A binder for this site on small ribosomal subunit protein uS19 has to satisfy two kinds of chemistry. Helices present greasy side chains beside charged ones, while a neighboring loop exposes backbone groups that can accept or donate hydrogen bonds. The binder here is a nanobody, numbered sequentially along its chain, as is the target. All structures and binding outcomes are computational estimates, and none has been measured.

Target sequence: MSRSVSKGPFVDLHLVNKVLSARQNNDKKPIKTWSRRSTILPDFIGLTISVHNGRQHVPVFVTENMVGHKLGEFSHTRTFKGHAGDKKAAGSKR

Starting nanobody: QVQLVESGGGLVQAGGSLRLSCAASGSISSAAAAGWYRQAPGKQRELVAAIYILGTIIYADSVKGRFTLSRDNAKNTVYLQMNSLKPEDTAVYYCNVIYQYSYWGQGTQVTVSS

The two are predicted to dock like this:
Amino acid sequence: MSRSVSKGPFVDLHLVNKVLSARQNNDKKPIKTWSRRSTILPDFIGLTISVHNGRQHVPVFVTENMVGHKLGEFSHTRTFKGHAGDKKAAGSKR
Amino acid sequence: QVQLVESGGGLVQAGGSLRLSCAASGSISSAAAAGWYRQAPGKQRELVAAIYILGTIIYADSVKGRFTLSRDNAKNTVYLQMNSLKPEDTAVYYCNVIYQYSYWGQGTQVTVSS
């Protein structure tokens, strides 16, 4: 039996359920998720989704231009860019 | 886990209409998204239309005003009504349902003759 799961959008079921609940209850509190690989759906527009980056949840306010991208694209990991200020003035080694 | 069966394709003259159907073995009403993609020979598969779990419908710009997506939750079926068909609409049309993962049908050929 063949599965076509590797070629197309993915959305975590737990995330979908949280979005449904928030919409039904008119709940505007940020939605916490670990699902960096979930595709941003049009139904998410206007919500704040706090996406875990491996260390903390990063709040992402969903806009129309984000639809079709993955949530993790907007919740950057700290080691990703090496931005100044994440350590005292001591140097870091790879 | 989810099986999708497309039907309704065929050969039609330009300006004509076709209605595609996609019957799912699982509940369409609980799917995160359901809709249609198409792929012409030598081209990438592109989104044609999708309906999302809260009822938002998105269409490709090239089909807006000509195609209408609908679903019948009681029959677990998604429909694509295609009007004013053009030769450039010729492609294999694939049903897509997202129930966490994407599931695809086998495809149905639509051929629009000039």

The nanobody starts with two binding loops engaged. In CDR2, Tyr52, Ile53, Leu54, Thr56 and Ile58 gather around the target's Val16, Leu20, Arg23 and Leu41 to Asp43. In CDR3, Ile98, Gln100, Tyr101 and Ser102 follow the target from Gly8 to Leu13. Every mutation is in the nanobody, and each trial is compared with the parent sequence, the best design up to that point.

## Trial 1

Isoleucine 58 to leucine, isoleucine 98 to phenylalanine and tyrosine 101 to isoleucine: keep or toss? Toss; predicted binding worsens sharply. The original residues rest on the target's Pro42, Pro9 and Phe10, respectively, whereas the variant has no reliable placement. All three replacements are hydrophobic, so shape may matter as much as greasiness.

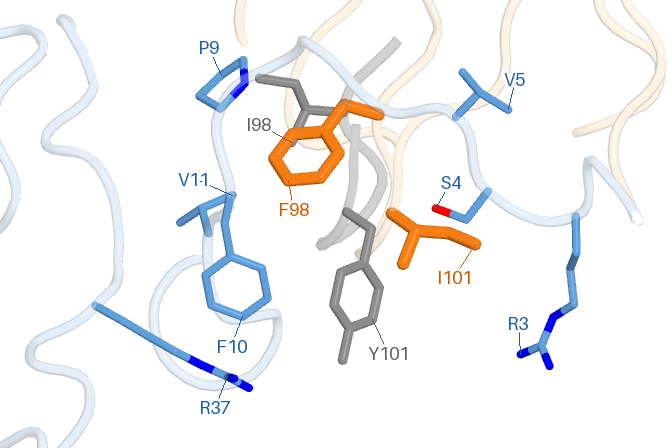
Isoleucine 98 to phenylalanine and tyrosine 101 to isoleucine near target Pro9 and Phe10, with old side chains gray, new ones orange and target residues blue. Dashes in these pictures mark polar contacts in a single prediction; the text goes by what most predictions agree on, which may be fewer bonds.

## Trial 2

If threonine 56 to serine were adopted, would it be worth keeping? Yes, predicted binding improves. Thr56 hydrogen-bonds to the target's Asp43, while serine, which keeps the hydroxyl but lacks the methyl, only grazes Pro42 and Asp43. These contacts do not explain the gain. Ser56 joins the parent sequence.

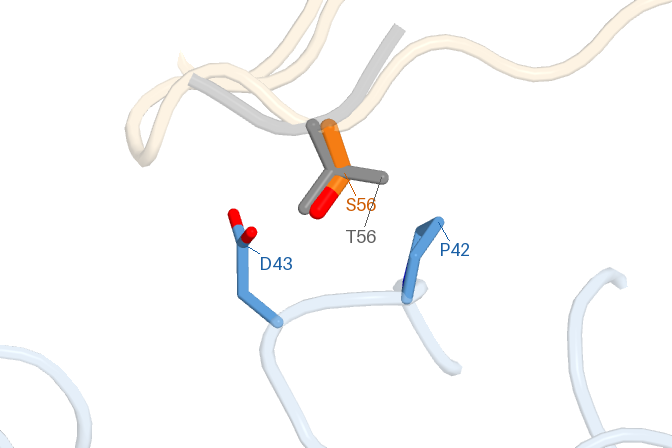
Threonine 56 to serine beside target Pro42 and Asp43.

## Trial 3

With leucine 54 to lysine, tyrosine 101 to tryptophan and serine 102 to asparagine, would the binder hold on more firmly? No, far less firmly, the model predicts, and it finds no convincing complex. Leu54 lies against the target's Leu20, Arg23 and Asp43, where lysine could face repulsion from the arginine. The other mutations may disturb contacts with target Phe10 and Pro9.

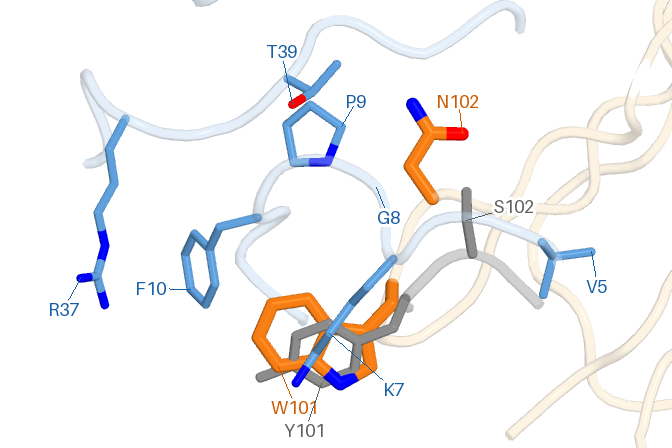
Tyrosine 101 to tryptophan and serine 102 to asparagine near target Gly8, Pro9 and Phe10.

## Trial 4

Serine 30 to asparagine, serine 56 to threonine and glutamine 100 to glutamate: keep or toss? Toss; computed binding falls steeply. Glu100 preserves glutamine's contacts but brings a negative charge close to the target's Asp12, a plausible penalty. Thr56 also undoes the earlier gain, and Tyr101 loses touch with target Val5. Position 30 makes no lasting contact either way.

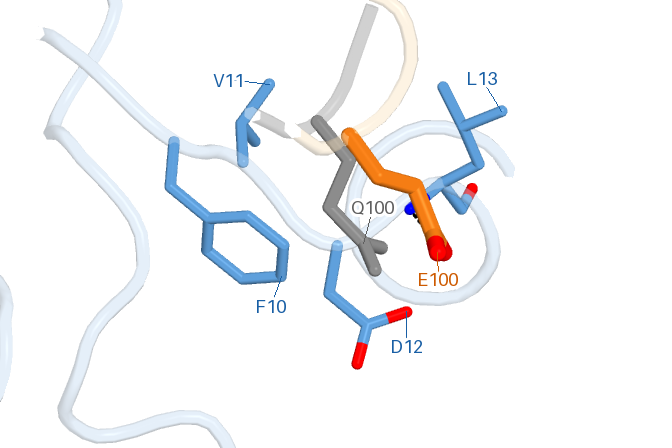
Glutamine 100 to glutamate beside target Phe10, Val11, Asp12 and Leu13.

## Trial 5

Would isoleucine 53 to phenylalanine, isoleucine 58 to glutamine and glutamine 100 to glycine be worth adopting? Yes, modelled binding improves. Ile53 packs against the target's Val16 and Leu20; the larger ring also reaches Val19, Leu41, Asp43 and Phe44, apparently filling a mostly hydrophobic hollow. Gln58 only brushes target Pro42.

Gly100 gives up glutamine's packing but keeps the backbone hydrogen bond with target Val11. Meanwhile, the binder's Ala32 and Ile98 gain contact with that valine, and its Tyr99 with target Leu13. No single mutation can take the credit, and all three carry forward.

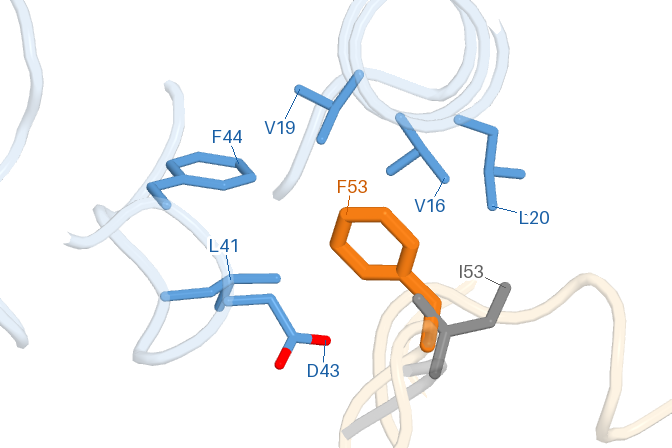
Isoleucine 53 to phenylalanine among target Val16, Val19, Leu20, Leu41 and Phe44.

## Trial 6

Would phenylalanine 53 to isoleucine, serine 56 to threonine, isoleucine 98 to leucine and glycine 100 to glutamate tighten the hold? No, it is predicted to be much looser. Ile53 reaches less of the hollow, Glu100 again approaches the target's Asp12, and the binder's Ala32 leaves target Val11. These changes seem to outweigh Leu98's added contact with target Phe10. At position 56, serine and threonine now both hydrogen-bond to target Asp43.

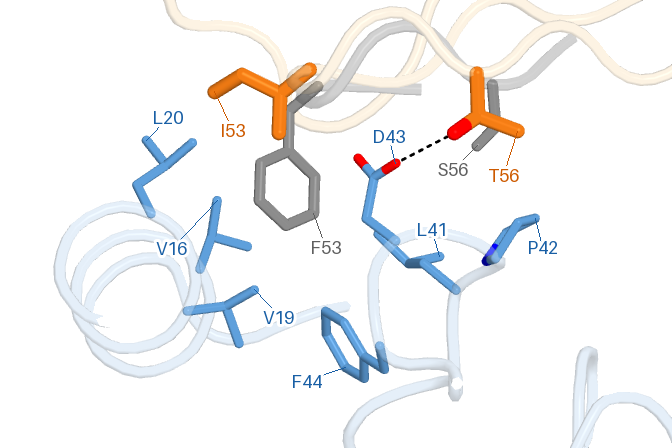
Phenylalanine 53 to isoleucine and serine 56 to threonine near target Leu20, Asp43 and Phe44.

## Trial 7

Tyrosine 52 to phenylalanine, leucine 54 to tryptophan, serine 56 to glycine and glutamine 58 to asparagine: keep or toss? Toss; expected binding is far weaker, with no dependable docking. Gly56 cannot supply serine's hydroxyl to the target's Asp43, and tryptophan may be too bulky beside Arg23, but the cause cannot be singled out.

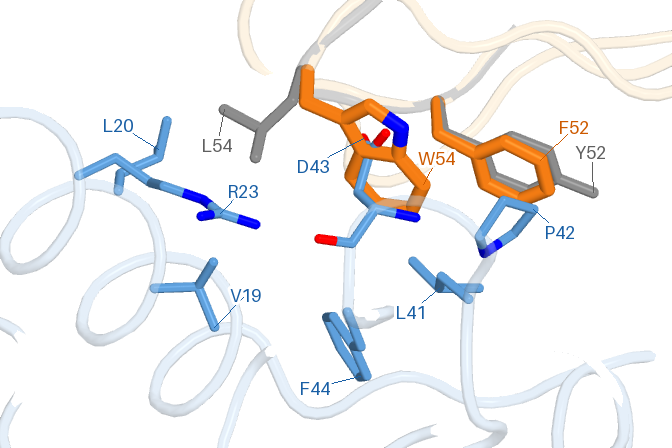
Leucine 54 to tryptophan and tyrosine 52 to phenylalanine, overlaid on the parent's pose near target Arg23, Leu41 and Pro42.

## Trial 8

Are serine 30 to asparagine, alanine 32 to valine, alanine 33 to glycine and tyrosine 99 to asparagine worth keeping? Yes, predicted binding improves. In CDR1, Ala32 touches the target's Val11, and the branched valine reaches Val16 too, plausibly extending the hydrophobic interface. Asn30 and Gly33 have no consistent contact, Asn99 only skims the target Leu13 that tyrosine lay against, and Gln58 settles onto target Pro42. The gain belongs to the set, which enters the parent sequence whole.

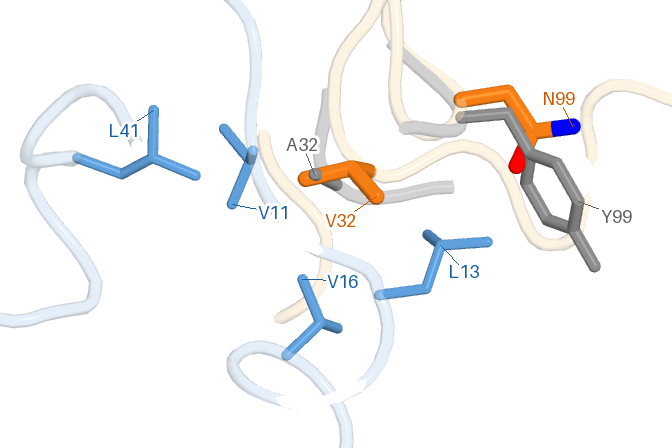
Alanine 32 to valine and tyrosine 99 to asparagine near target Val11, Leu13 and Val16.

## Trial 9

With serine 102 to arginine, would the binder grip more firmly? No, far less firmly in the prediction. Ser102 hydrogen-bonds to the backbone of the target's Pro9. Arginine bonds to the backbone of Lys7 and Gly8 instead, while the binder's Gly100, Tyr101 and Trp104 lose their links to target Val11, Phe10 and Gly8. The long side chain appears to pull CDR3 out of alignment, costing more than its new bonds repay.

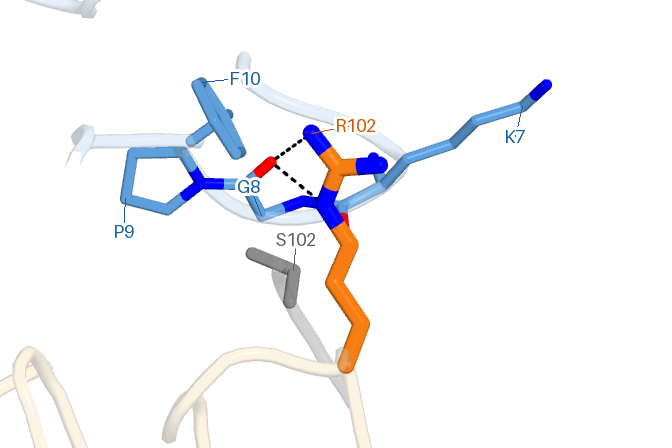
Serine 102 to arginine beside target Lys7, Gly8, Pro9 and Phe10.

## Trial 10

Tyrosine 52 to serine, leucine 54 to arginine, glycine 100 to arginine and tyrosine 101 to asparagine: keep or toss? Toss; modelled binding drops greatly, and the pose is uncertain. The rings that cover the target's Leu41, Pro42 and Phe10 are gone, and Arg54 may be repelled by target Arg23.

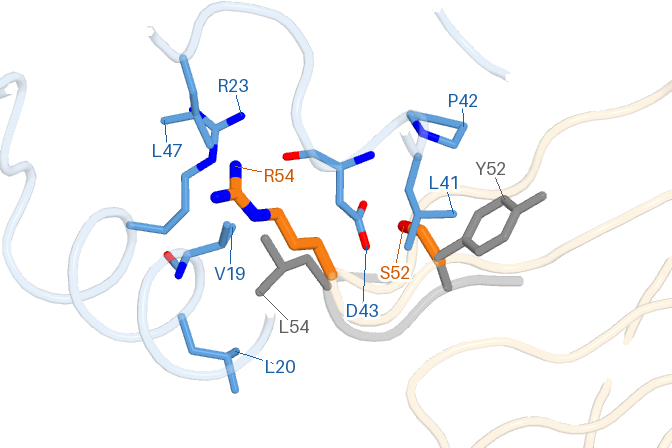
Leucine 54 to arginine and tyrosine 52 to serine, superimposed on the parent's pose near target Arg23, Leu41 and Pro42.

## Trial 11

Would phenylalanine 53 to tyrosine, glycine 100 to glutamate and tyrosine 101 to phenylalanine be worth adopting? No, computed binding declines sharply, leaving no trustworthy structure. Tyr53 would push a polar hydroxyl into the greasy hollow, and Glu100 could again meet the target's Asp12. Either might contribute.

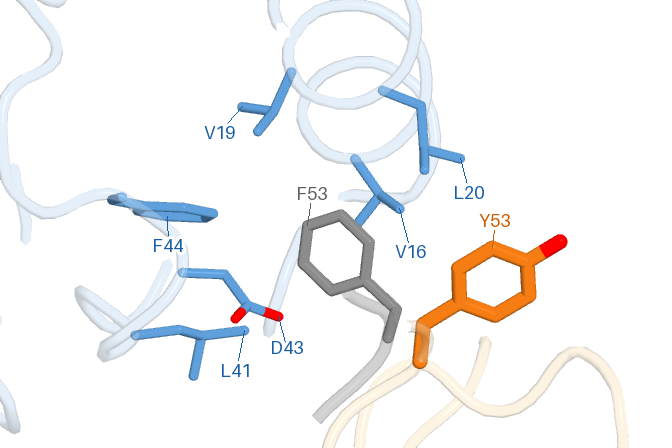
Phenylalanine 53 to tyrosine, laid onto the parent's pose among target Val16, Val19, Leu20 and Phe44.

## Trial 12

Would phenylalanine 53 to tryptophan, leucine 54 to valine and glycine 55 to threonine give a firmer hold? No, a much weaker one is predicted, without a settled pose. Tryptophan may overfill the hollow, valine shortens the reach toward the target's Leu20 and Arg23, and threonine could strain the loop beside Asp43.

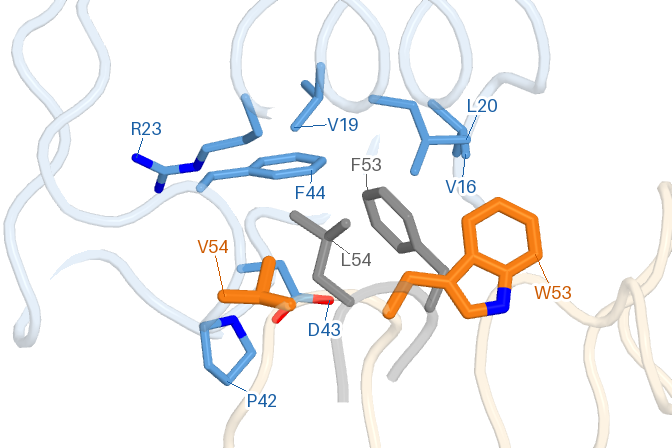
Phenylalanine 53 to tryptophan and leucine 54 to valine, overlaid on the parent's pose near target Leu20, Arg23 and Phe44.

## Trial 13

Tyrosine 52 to leucine, phenylalanine 53 to isoleucine, leucine 54 to phenylalanine and serine 56 to glycine: keep or toss? Toss; predicted binding is far poorer, and the model cannot place the binder reliably. CDR2 stays hydrophobic, but moving its bulk around and removing a hydroxyl probably spoils its fit around the target's Asp43.

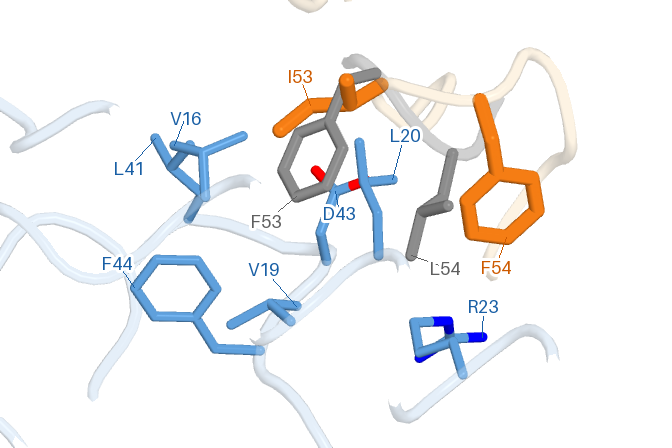
Phenylalanine 53 to isoleucine and leucine 54 to phenylalanine near target Leu20, Arg23 and Asp43.

## Trial 14

Are phenylalanine 53 to isoleucine, glutamine 58 to glutamate and asparagine 99 to tyrosine worth keeping? No, expected binding declines. Positions 58 and 99 keep their contacts, and Trp104 gains one with the target's Lys7. Ile53, however, loses packing against target Val19, Leu41, Asp43 and Phe44, making the underfilled hollow the likeliest explanation.

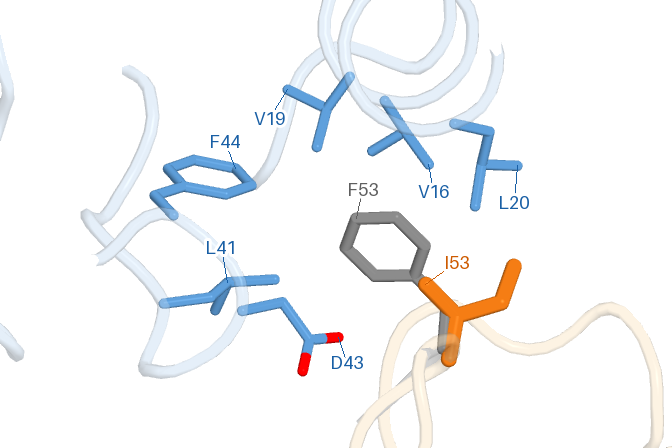
Phenylalanine 53 to isoleucine among target Val16, Val19, Leu20, Leu41 and Phe44.

## Trial 15

With phenylalanine 53 to leucine, leucine 54 to phenylalanine, tyrosine 101 to asparagine and serine 102 to threonine, would the binder hold more firmly? No, far less firmly by the model's estimate, and no clear arrangement emerges. Rings disappear from both the hollow and the contact with target Phe10, so both loops may lose their footing.

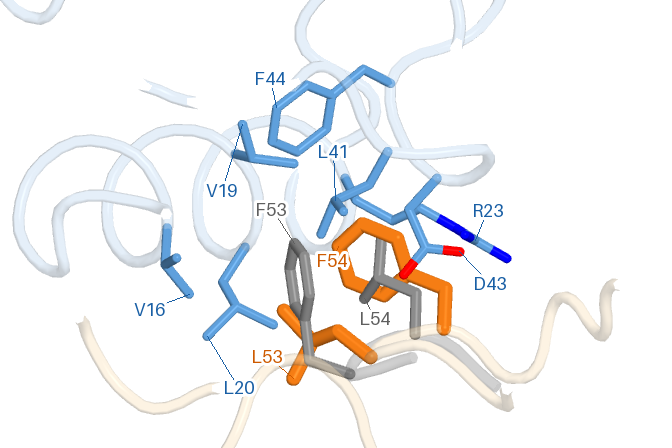
Phenylalanine 53 to leucine and leucine 54 to phenylalanine near target Val16, Leu20 and Arg23.

## Trial 16

Tyrosine 52 to phenylalanine: keep or toss? Toss; predicted binding worsens greatly. Both rings lie against the target's Leu41 and Pro42. The hydroxyl is the only chemical difference and so seems to matter, though the contacts do not reveal why.

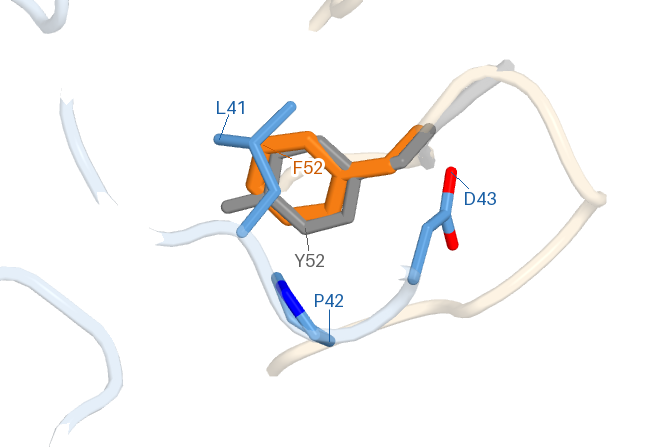
Tyrosine 52 to phenylalanine beside target Leu41, Pro42 and Asp43.

## Trial 17

If asparagine 96 to arginine were adopted, would it be worth keeping? No, modelled binding plunges, and the complex becomes uncertain. Asn96 has no persistent target contact, so lost contacts offer no explanation. A long, charged side chain might disrupt the base of CDR3.

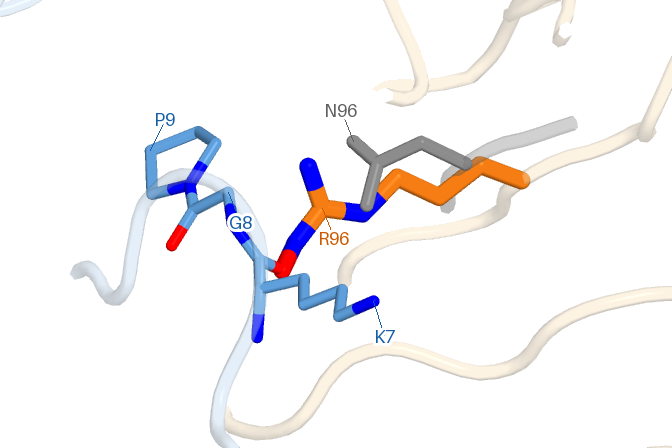
Asparagine 96 to arginine near target Lys7, Gly8 and Pro9.

## Trial 18

Would tyrosine 101 to tryptophan make the binder hold more firmly? No, about as firmly as before, the model predicts. Either ring rests on the target's Phe10, suggesting that extra aromatic surface adds little and that the other mutations account for trial 3. The parent sequence keeps tyrosine.

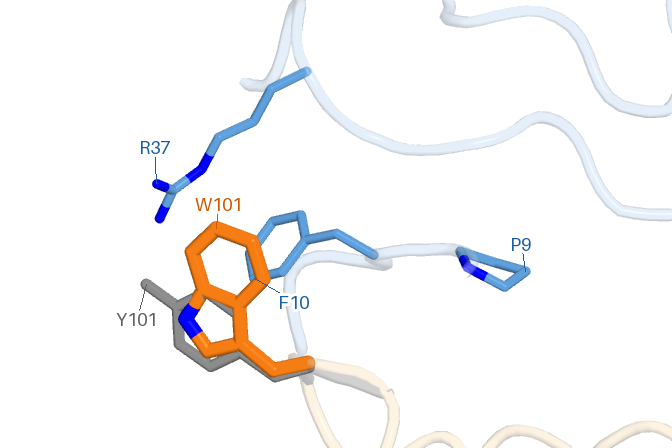
Tyrosine 101 to tryptophan beside target Pro9, Phe10 and Arg37.

## Trial 19

Valine 32 to alanine, asparagine 99 to aspartate and glycine 100 to leucine: keep or toss? Toss; computed binding is much weaker, with no credible pose. Alanine probably surrenders the contact with target Val16, aspartate adds charge near target Leu13, and leucine may crowd the backbone pairing with target Val11.

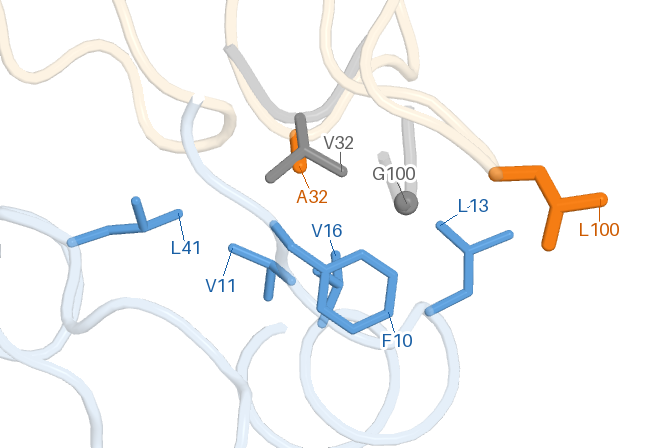
Valine 32 to alanine and glycine 100 to leucine, placed on the parent's pose near target Val11, Leu13 and Val16.

## What this target asks of a binder

The best design comes from trial 8 and carries the mutations of trials 2, 5 and 8. It has a confidently modelled interface and is predicted to bind far better than the starting nanobody.

Final sequence: QVQLVESGGGLVQAGGSLRLSCAASGSISNAVGAGWYRQAPGKQRELVAAIYFLGSIQYADSVKGRFTLSRDNAKNTVYLQMNSLKPEDTAVYYCNVINGYSYWGQGTQVTVSS

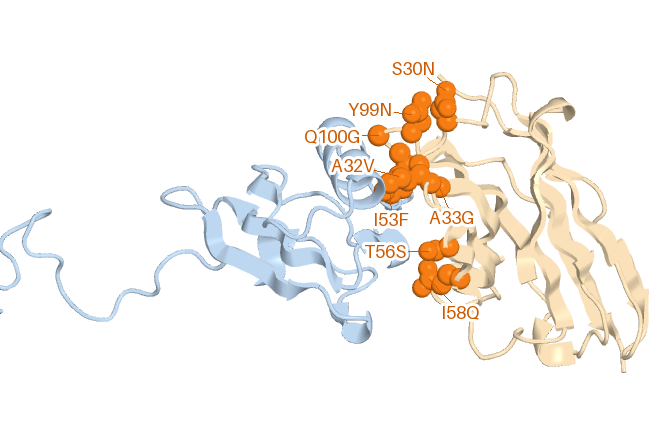
The final complex, with the target pale blue, the binder pale orange and side chains that differ from the start as orange spheres.

On the helical side, the predictions favor phenylalanine at binder position 53, filling the hollow lined by target Val16, Val19, Leu20, Leu41 and Phe44, with Val32 bridging target Val11 and Val16. Both preferences are inferred from combined mutations. Tyr52, hydroxyl included, covers target Leu41 and Pro42, and Leu54 lies against target Leu20 and Arg23. Target Asp43 takes hydrogen bonds from the backbone of binder residues 53 and 54 and from Ser56, which is preferred over threonine.

Along the target's loop, the predictions favor backbone pairing through small residues: the binder's Gly100 with target Val11, and its Ser102 with target Pro9. Around them, Ile98 packs against target Pro9 and Val11, tyrosine or tryptophan at 101 against Phe10, and framework Tyr37 and Trp104 against Pro9 and Gly8.

The clearest things to avoid, each predicted to be very costly on its own, are phenylalanine at binder position 52 and arginine at 96 or 102. With less certainty, the predictions also discourage replacing Phe53 or Leu54, and putting glutamate at 100, where it faces the target's Asp12.